Q: What is the target, and where does the antibody sit on it?

Target sequence: MRMQYNRIKSVLEEKEISQKKLSDLMGVSVVTINYWCNQKSQPSIRTLFEISKILEVTPDQLINNKIG

Starting antibody Fv: VH: QVQLVQSGAEVKKPGASVKVSCKASGYTDDHYQIHWVRQAPGQGLEWIGKIDILDGSTHFNQKFEDRATLTVDRSTSTVYMELSSLRSEDTAVYYCAKSDFSSLDYWGQGTTVTVSS VL: DIQMTQSPSSLSASVGDRVTITCRTSGNIKGLLAWYQQKPGKAPKLLIYNADSLEDAVPSRFSGSGSGTDYTLTISSLQPEDFATYYCQHGFGPLVTFGGGTKVEIK

Backbone model:
Amino acid sequence: MRMQYNRIKSVLEEKEISQKKLSDLMGVSVVTINYWCNQKSQPSIRTLFEISKILEVTPDQLINNKIG
Amino acid sequence: QVQLVQSGAEVKKPGASVKVSCKASGYTDDHYQIHWVRQAPGQGLEWIGKIDILDGSTHFNQKFEDRATLTVDRSTSTVYMELSSLRSEDTAVYYCAKSDFSSLDYWGQGTTVTVSS
Amino acid sequence: DIQMTQSPSSLSASVGDRVTITCRTSGNIKGLLAWYQQKPGKAPKLLIYNADSLEDAVPSRFSGSGSGTDYTLTISSLQPEDFATYYCQHGFGPLVTFGGGTKVEIK
Repeated sequence: MRMQYNRIKSVLEEKEISQKKLSDLMGVSVVTINYWCNQKSQPSIRTLFEISKILEVTPDQLINNKIG
Repeated sequence: QVQLVQSGAEVKKPGASVKVSCKASGYTDDHYQIHWVRQAPGQGLEWIGKIDILDGSTHFNQKFEDRATLTVDRSTSTVYMELSSLRSEDTAVYYCAKSDFSSLDYWGQGTTVTVSS
Repeated sequence: DIQMTQSPSSLSASVGDRVTITCRTSGNIKGLLAWYQQKPGKAPKLLIYNADSLEDAVPSRFSGSGSGTDYTLTISSLQPEDFATYYCQHGFGPLVTFGGGTKVEIK
């Protein structure tokens, strides 16, 4: 079972930005972006803040703060 | 502890190739990139390119795109940078460095490459 | 590609002085700018990432600021060990670029 810890996929959908586009903007493998979006891995906190700058959201918008 | 250890100094003639290794240790995952940065005597830092450890994909400074090759041997956690058709202007210290994304938080000790006839 | 202009190329200052180094980019890098310190014969050391975030174990007299295309590294009270060359670097997109460097000399 994959807990939804980050909201990267949701924010990408809201902004109409593809995973490939985020990969291009970050210069990071699209496989890594897909792993984050599917909760197979998580970005570091440092990287999460960097993603928030790219997507023009606050870091808390990239975190799922609902438990349970 | 994250550590990057590079191979030793090299002396080459113009026209030859050089292959510098960078062995990584202390990492808990494979979601990182290894960059290569060089510095000619008395000069600034010049980015050569990077390799993504997860899938082996590469990006290069256009200046080096046709002469530089980056590869990874995952069994030994070692990245290699090969630079062909060497010129005297390629004399520099070559560094490997690690990033998760945008900044280079760990650096190797540097490898001096001297190109002279 | 995004061009980086770092200034000044060198400066001299006294211990205790406030030192400011600037980095200007040709395009918006969204705050994805890092600052490095390099001493002779050594690899560069990361000081600041994401424009204003201090790397672990870096003294608090170092600070970064800026957004968009204009970024600044500040040393609030220069110490003898701060004699070094400083570089900015952006990592927005697939390519990486370093600034030309600023050599800080202590009078």

A: It is an XRE-family helix-turn-helix transcriptional regulator from Flavobacteriaceae. The site spans helices and loops, including target Gly27 to Ser29 and the charged Arg46, Glu50 and Glu56. Numbering is sequential along each chain. Every structure and binding outcome here comes from computation rather than experiment.

Q: With the starting design as the baseline, what does heavy-chain Asp55Asn/Ser102Phe do?

A: Computed binding goes down. In CDR-H2, Asn55 keeps the hydrogen bond to target Ser29. In CDR-H3, Phe102 rests against target Glu50 where serine made a hydrogen bond. A large nonpolar ring may suit that carboxylate poorly, though neither replacement is isolated.

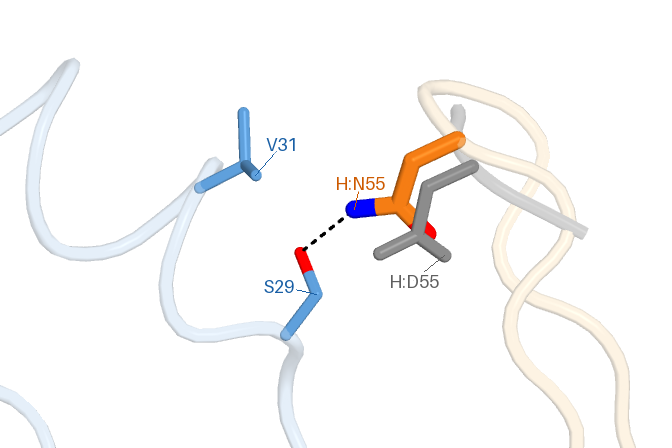
Heavy-chain Asp55Asn, with the old side chain gray, the new orange, and target Ser29 and Val31 blue. The close-ups each come from a single predicted structure, whose polar contacts are dashed; some don't hold up in repeat predictions, and the text doesn't count them.

Q: And heavy-chain Asp52Val/Asp100Arg?

A: This candidate is predicted to be very damaging. Asp52 in CDR-H2 only grazes target Ser29, and Asp100 in CDR-H3 brushes target Val28, Ser44 and Thr47. The candidate cannot be placed reliably, so repulsion between Arg100 and target Arg46 is only a guess.

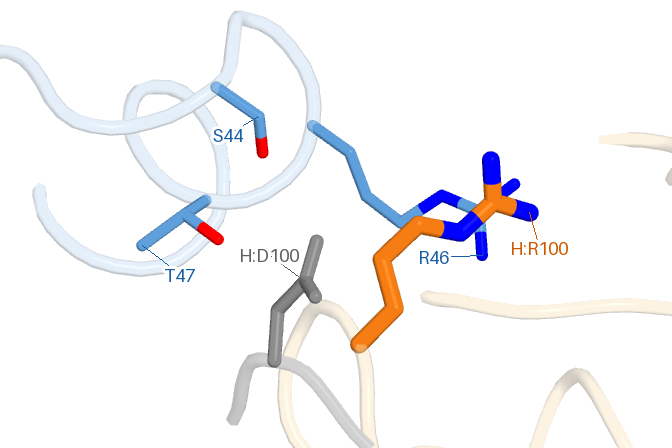
Heavy-chain Asp100Arg, overlaid on the baseline pose beside target Ser44, Arg46 and Thr47.

Q: What about heavy-chain Leu54Met?

A: It is expected to help, and enters the baseline. This CDR-H2 leucine lies against target Val31 and Thr32, while methionine meets Ser29, Val31 and Tyr35. Its longer, flexible side chain may fit the helix surface better.

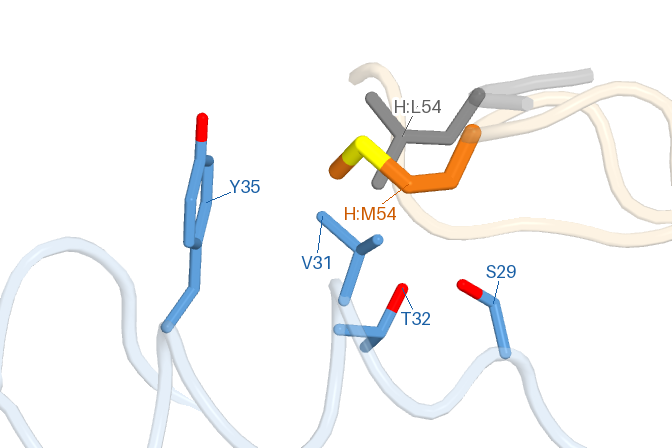
Heavy-chain Leu54Met with target Ser29, Val31, Thr32 and Tyr35.

Q: How does heavy-chain Asp52Glu/His59Trp fare?

A: Computed binding goes up, and both CDR-H2 replacements carry forward. Glu52 keeps the bond that aspartate now makes to the target Ser29 backbone, and adds hydrogen bonds to the Ser29 and Thr32 side chains. His59 hardly reaches target Gly27, whereas Trp59 covers Gly27, Val28 and Ser29. Longer reach and a broader ring may both contribute.

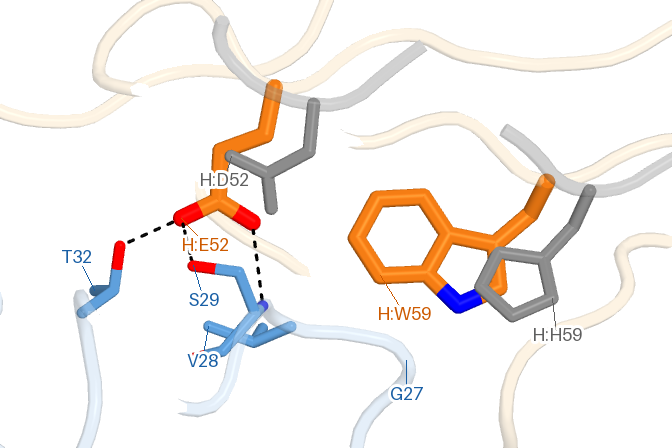
Heavy-chain Asp52Glu/His59Trp with target Gly27, Val28, Ser29 and Thr32.

Q: What happens with light-chain Tyr49Phe?

A: It is predicted to be tolerated, leaving the baseline unchanged. Either ring at this framework position lies against target Arg46, so the hydroxyl seems dispensable.

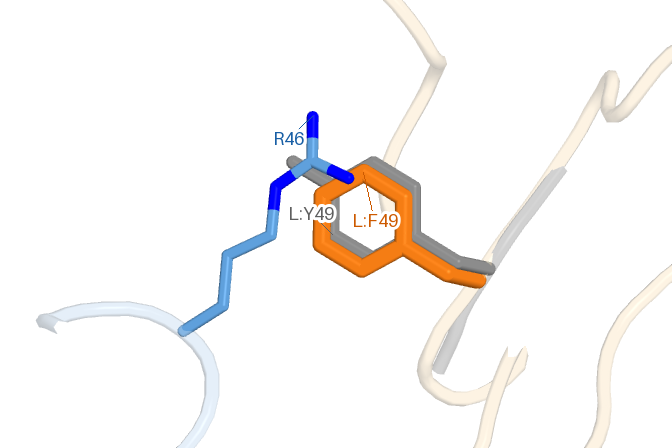
Light-chain Tyr49Phe beside target Arg46.

Q: And heavy-chain Ser102His?

A: This is expected to hurt. Histidine presses against target Glu50 without serine's hydrogen bond, and heavy-chain His31 loses contact with target Trp36. As with phenylalanine, the ring may be too bulky here.

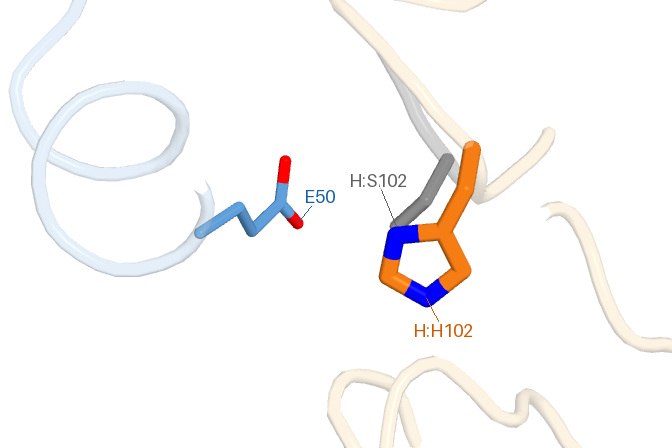
Heavy-chain Ser102His beside target Glu50.

Q: What does heavy-chain Glu52Asp/Met54Leu do?

A: Computed binding falls. Asp52 loses the hydrogen bonds to target Ser29 and Thr32, while Leu54 retains methionine's contacts with target Val31, Thr32 and Tyr35. That suggests the shorter acid is costly, although the two reversions are not separated.

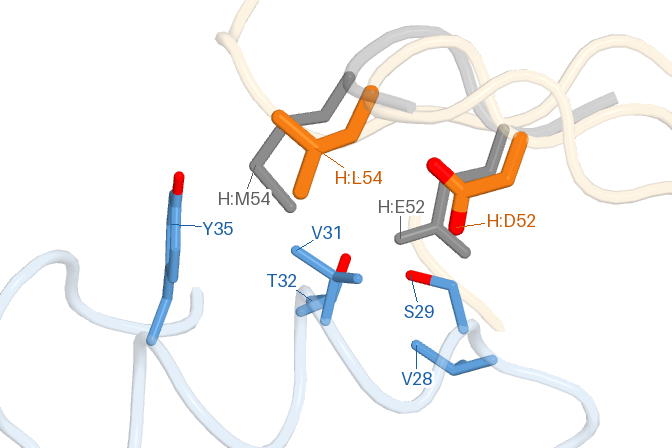
Heavy-chain Glu52Asp/Met54Leu with target Ser29, Val31, Thr32 and Tyr35.

Q: How about light-chain Tyr49Thr?

A: Computed binding stays about level, and the baseline keeps tyrosine. Threonine scarcely reaches target Arg46, which suggests the ring's contact with that arginine contributes little.

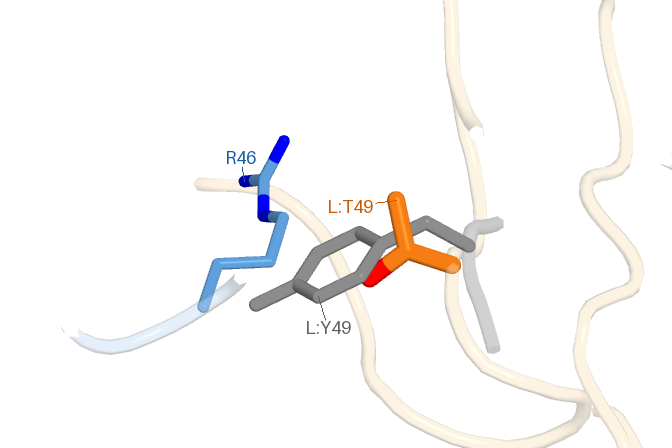
Light-chain Tyr49Thr near target Arg46.

Q: And heavy-chain Ser57Leu?

A: It is expected neither to help nor to hurt, and is not kept. Leucine turns a glancing CDR-H2 contact with target Ser29 into a fuller one. Elsewhere, backbone hydrogen bonds to target Thr47 and Glu50 appear, while heavy-chain His31 leaves target Thr32 and Trp36. These shifts may cancel.

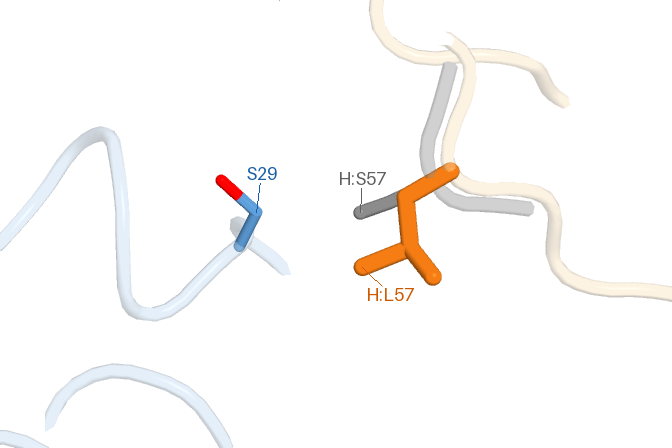
Heavy-chain Ser57Leu beside target Ser29.

Q: What about heavy-chain Glu52Phe/light-chain Lys30Gly?

A: Computed binding drops sharply. The candidate has no dependable modelled placement. It removes both the acid that bonds to target Ser29 and Thr32 and the CDR-L1 lysine that forms a salt bridge with target Glu56, so either loss could be responsible.

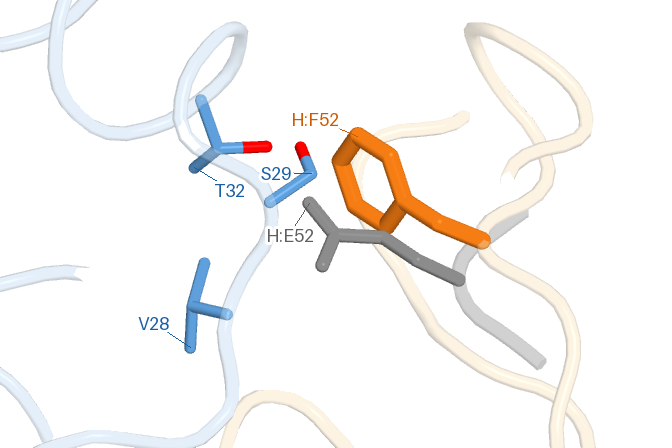
Heavy-chain Glu52Phe with target Val28, Ser29 and Thr32.

Q: How does heavy-chain His31Asp/Trp59Ser fare?

A: The pair is predicted to be severely damaging. In CDR-H1, Asp31 only skims target Thr32 and Trp36, where histidine sat closely. Ser59 gives up tryptophan's cover of target Gly27 to Ser29, and heavy-chain Glu52 loses its bonds to Ser29. The hold on that loop appears to loosen.

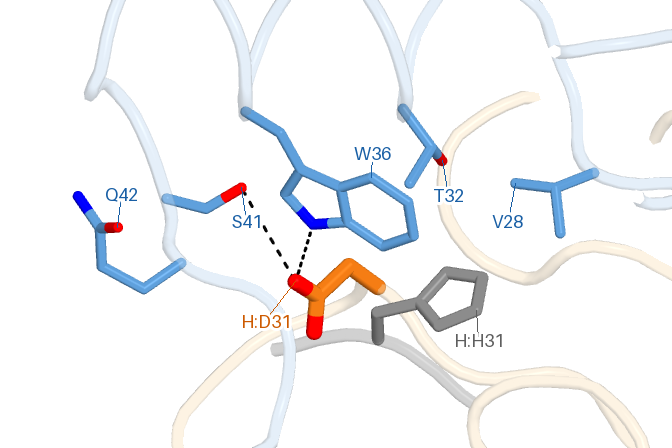
Heavy-chain His31Asp with target Thr32, Trp36, Ser41 and Gln42.

Q: And heavy-chain His31Asp alone?

A: It is predicted to be tolerated, though the baseline keeps histidine. Aspartate trades contact with target Thr32 and Trp36 for a hydrogen bond to Trp36. This points to Trp59Ser as the cause of the previous drop, at least alongside Asp31.

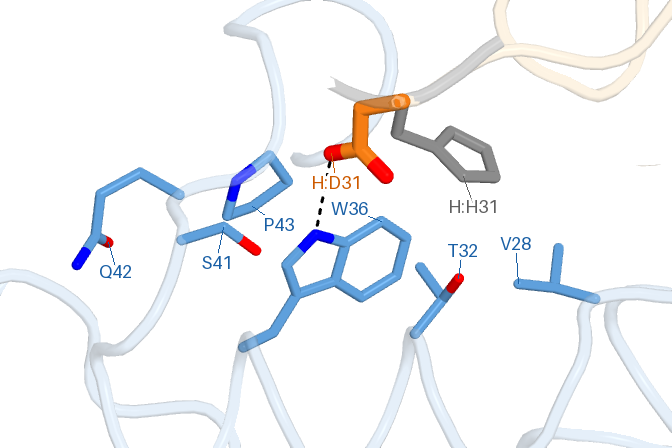
Heavy-chain His31Asp with target Thr32, Trp36, Ser41 and Pro43.

Q: What does light-chain Lys30Asp do?

A: It is expected to hurt badly. The salt bridge to target Glu56 disappears, and aspartate merely brushes target Lys53. Putting a negative charge near that glutamate probably turns attraction into repulsion.

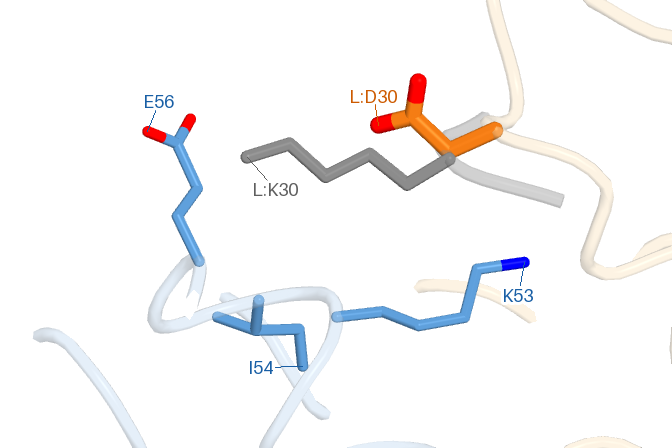
Light-chain Lys30Asp with target Lys53, Ile54 and Glu56.

Q: How about heavy-chain Asp55Ile?

A: Computed binding hardly moves, so aspartate stays. Isoleucine exchanges the hydrogen bond to target Ser29 for nonpolar contact with target Val31, while heavy-chain Met54 loses target Thr32 and Tyr35. The trade seems roughly even.

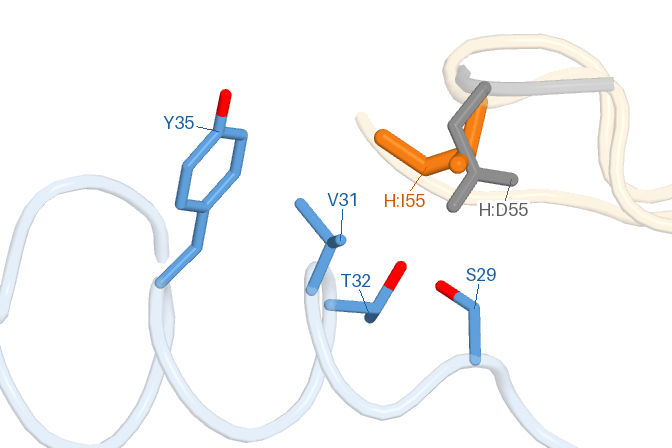
Heavy-chain Asp55Ile with target Ser29, Val31, Thr32 and Tyr35.

Q: And light-chain Gly91Tyr?

A: It is predicted to be advantageous, and joins the baseline. This CDR-L3 glycine has no lasting target contact, whereas tyrosine lies against target Glu50 and hydrogen-bonds to it. The ring plausibly fills unused space while offering the carboxylate a donor. Heavy-chain Asp100 also gains a backbone hydrogen bond with target Thr47.

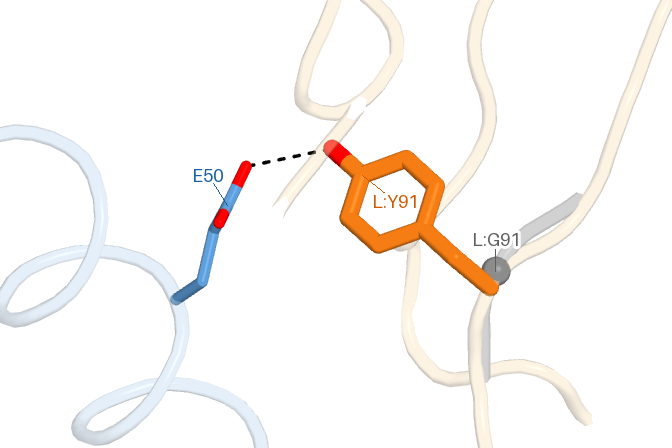
Light-chain Gly91Tyr beside target Glu50.

Q: What happens with heavy-chain Ser102Gly/light-chain Tyr49Phe?

A: Computed binding is essentially unchanged, and neither is kept. Phe49 still meets target Arg46, but Gly102 loses the hydrogen bond to target Glu50, and light-chain Asn50 loses its bonds to target Lys53. Small size may matter more at heavy-chain 102 than the bond, at least with light-chain Tyr91 engaging Glu50.

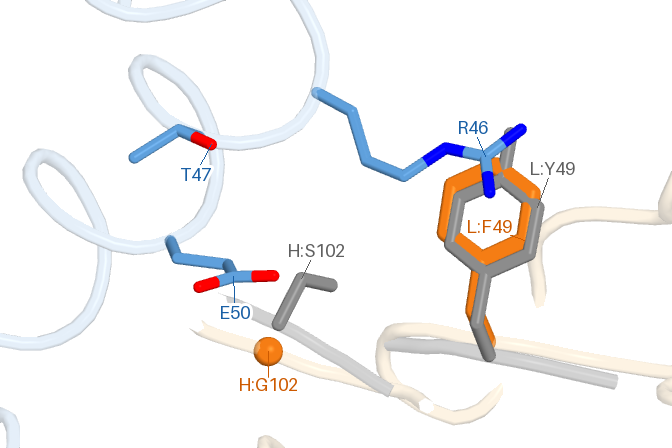
Heavy-chain Ser102Gly/light-chain Tyr49Phe with target Arg46, Thr47 and Glu50.

Q: Which design comes out best overall?

A: The one with heavy-chain Asp52Glu/Leu54Met/His59Trp and light-chain Gly91Tyr. Its predicted binding is far better than the starting design's, and its interface is modelled with confidence.

Final sequence: VH: QVQLVQSGAEVKKPGASVKVSCKASGYTDDHYQIHWVRQAPGQGLEWIGKIEIMDGSTWFNQKFEDRATLTVDRSTSTVYMELSSLRSEDTAVYYCAKSDFSSLDYWGQGTTVTVSS VL: DIQMTQSPSSLSASVGDRVTITCRTSGNIKGLLAWYQQKPGKAPKLLIYNADSLEDAVPSRFSGSGSGTDYTLTISSLQPEDFATYYCQHYFGPLVTFGGGTKVEIK

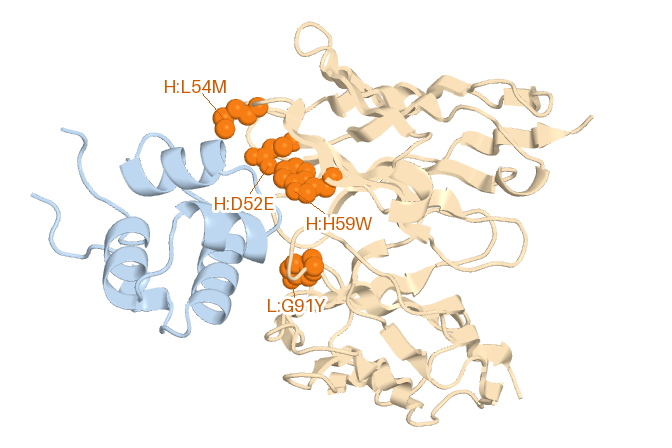
The final complex, target pale blue and binder pale orange, with side chains that differ from the start as orange spheres.

Q: What does this target want from a binder?

A: Around target Gly27 to Tyr35, the predictions favor three heavy-chain features: a long hydrogen-bonding acid at 52, a flexible nonpolar side chain at 54 and a broad aromatic at 59. On the light chain, they favor a positive residue at 30 for target Glu56 and a hydrogen-bonding aromatic at 91 for target Glu50.

Heavy-chain 31, 55 and 57 and light-chain 49 appear more forgiving. The predictions argue against bulky rings at heavy-chain 102, a small residue at heavy-chain 59 and an acid at light-chain 30. Nonpolar residues at heavy-chain 52 also look risky, though they appear only in paired replacements.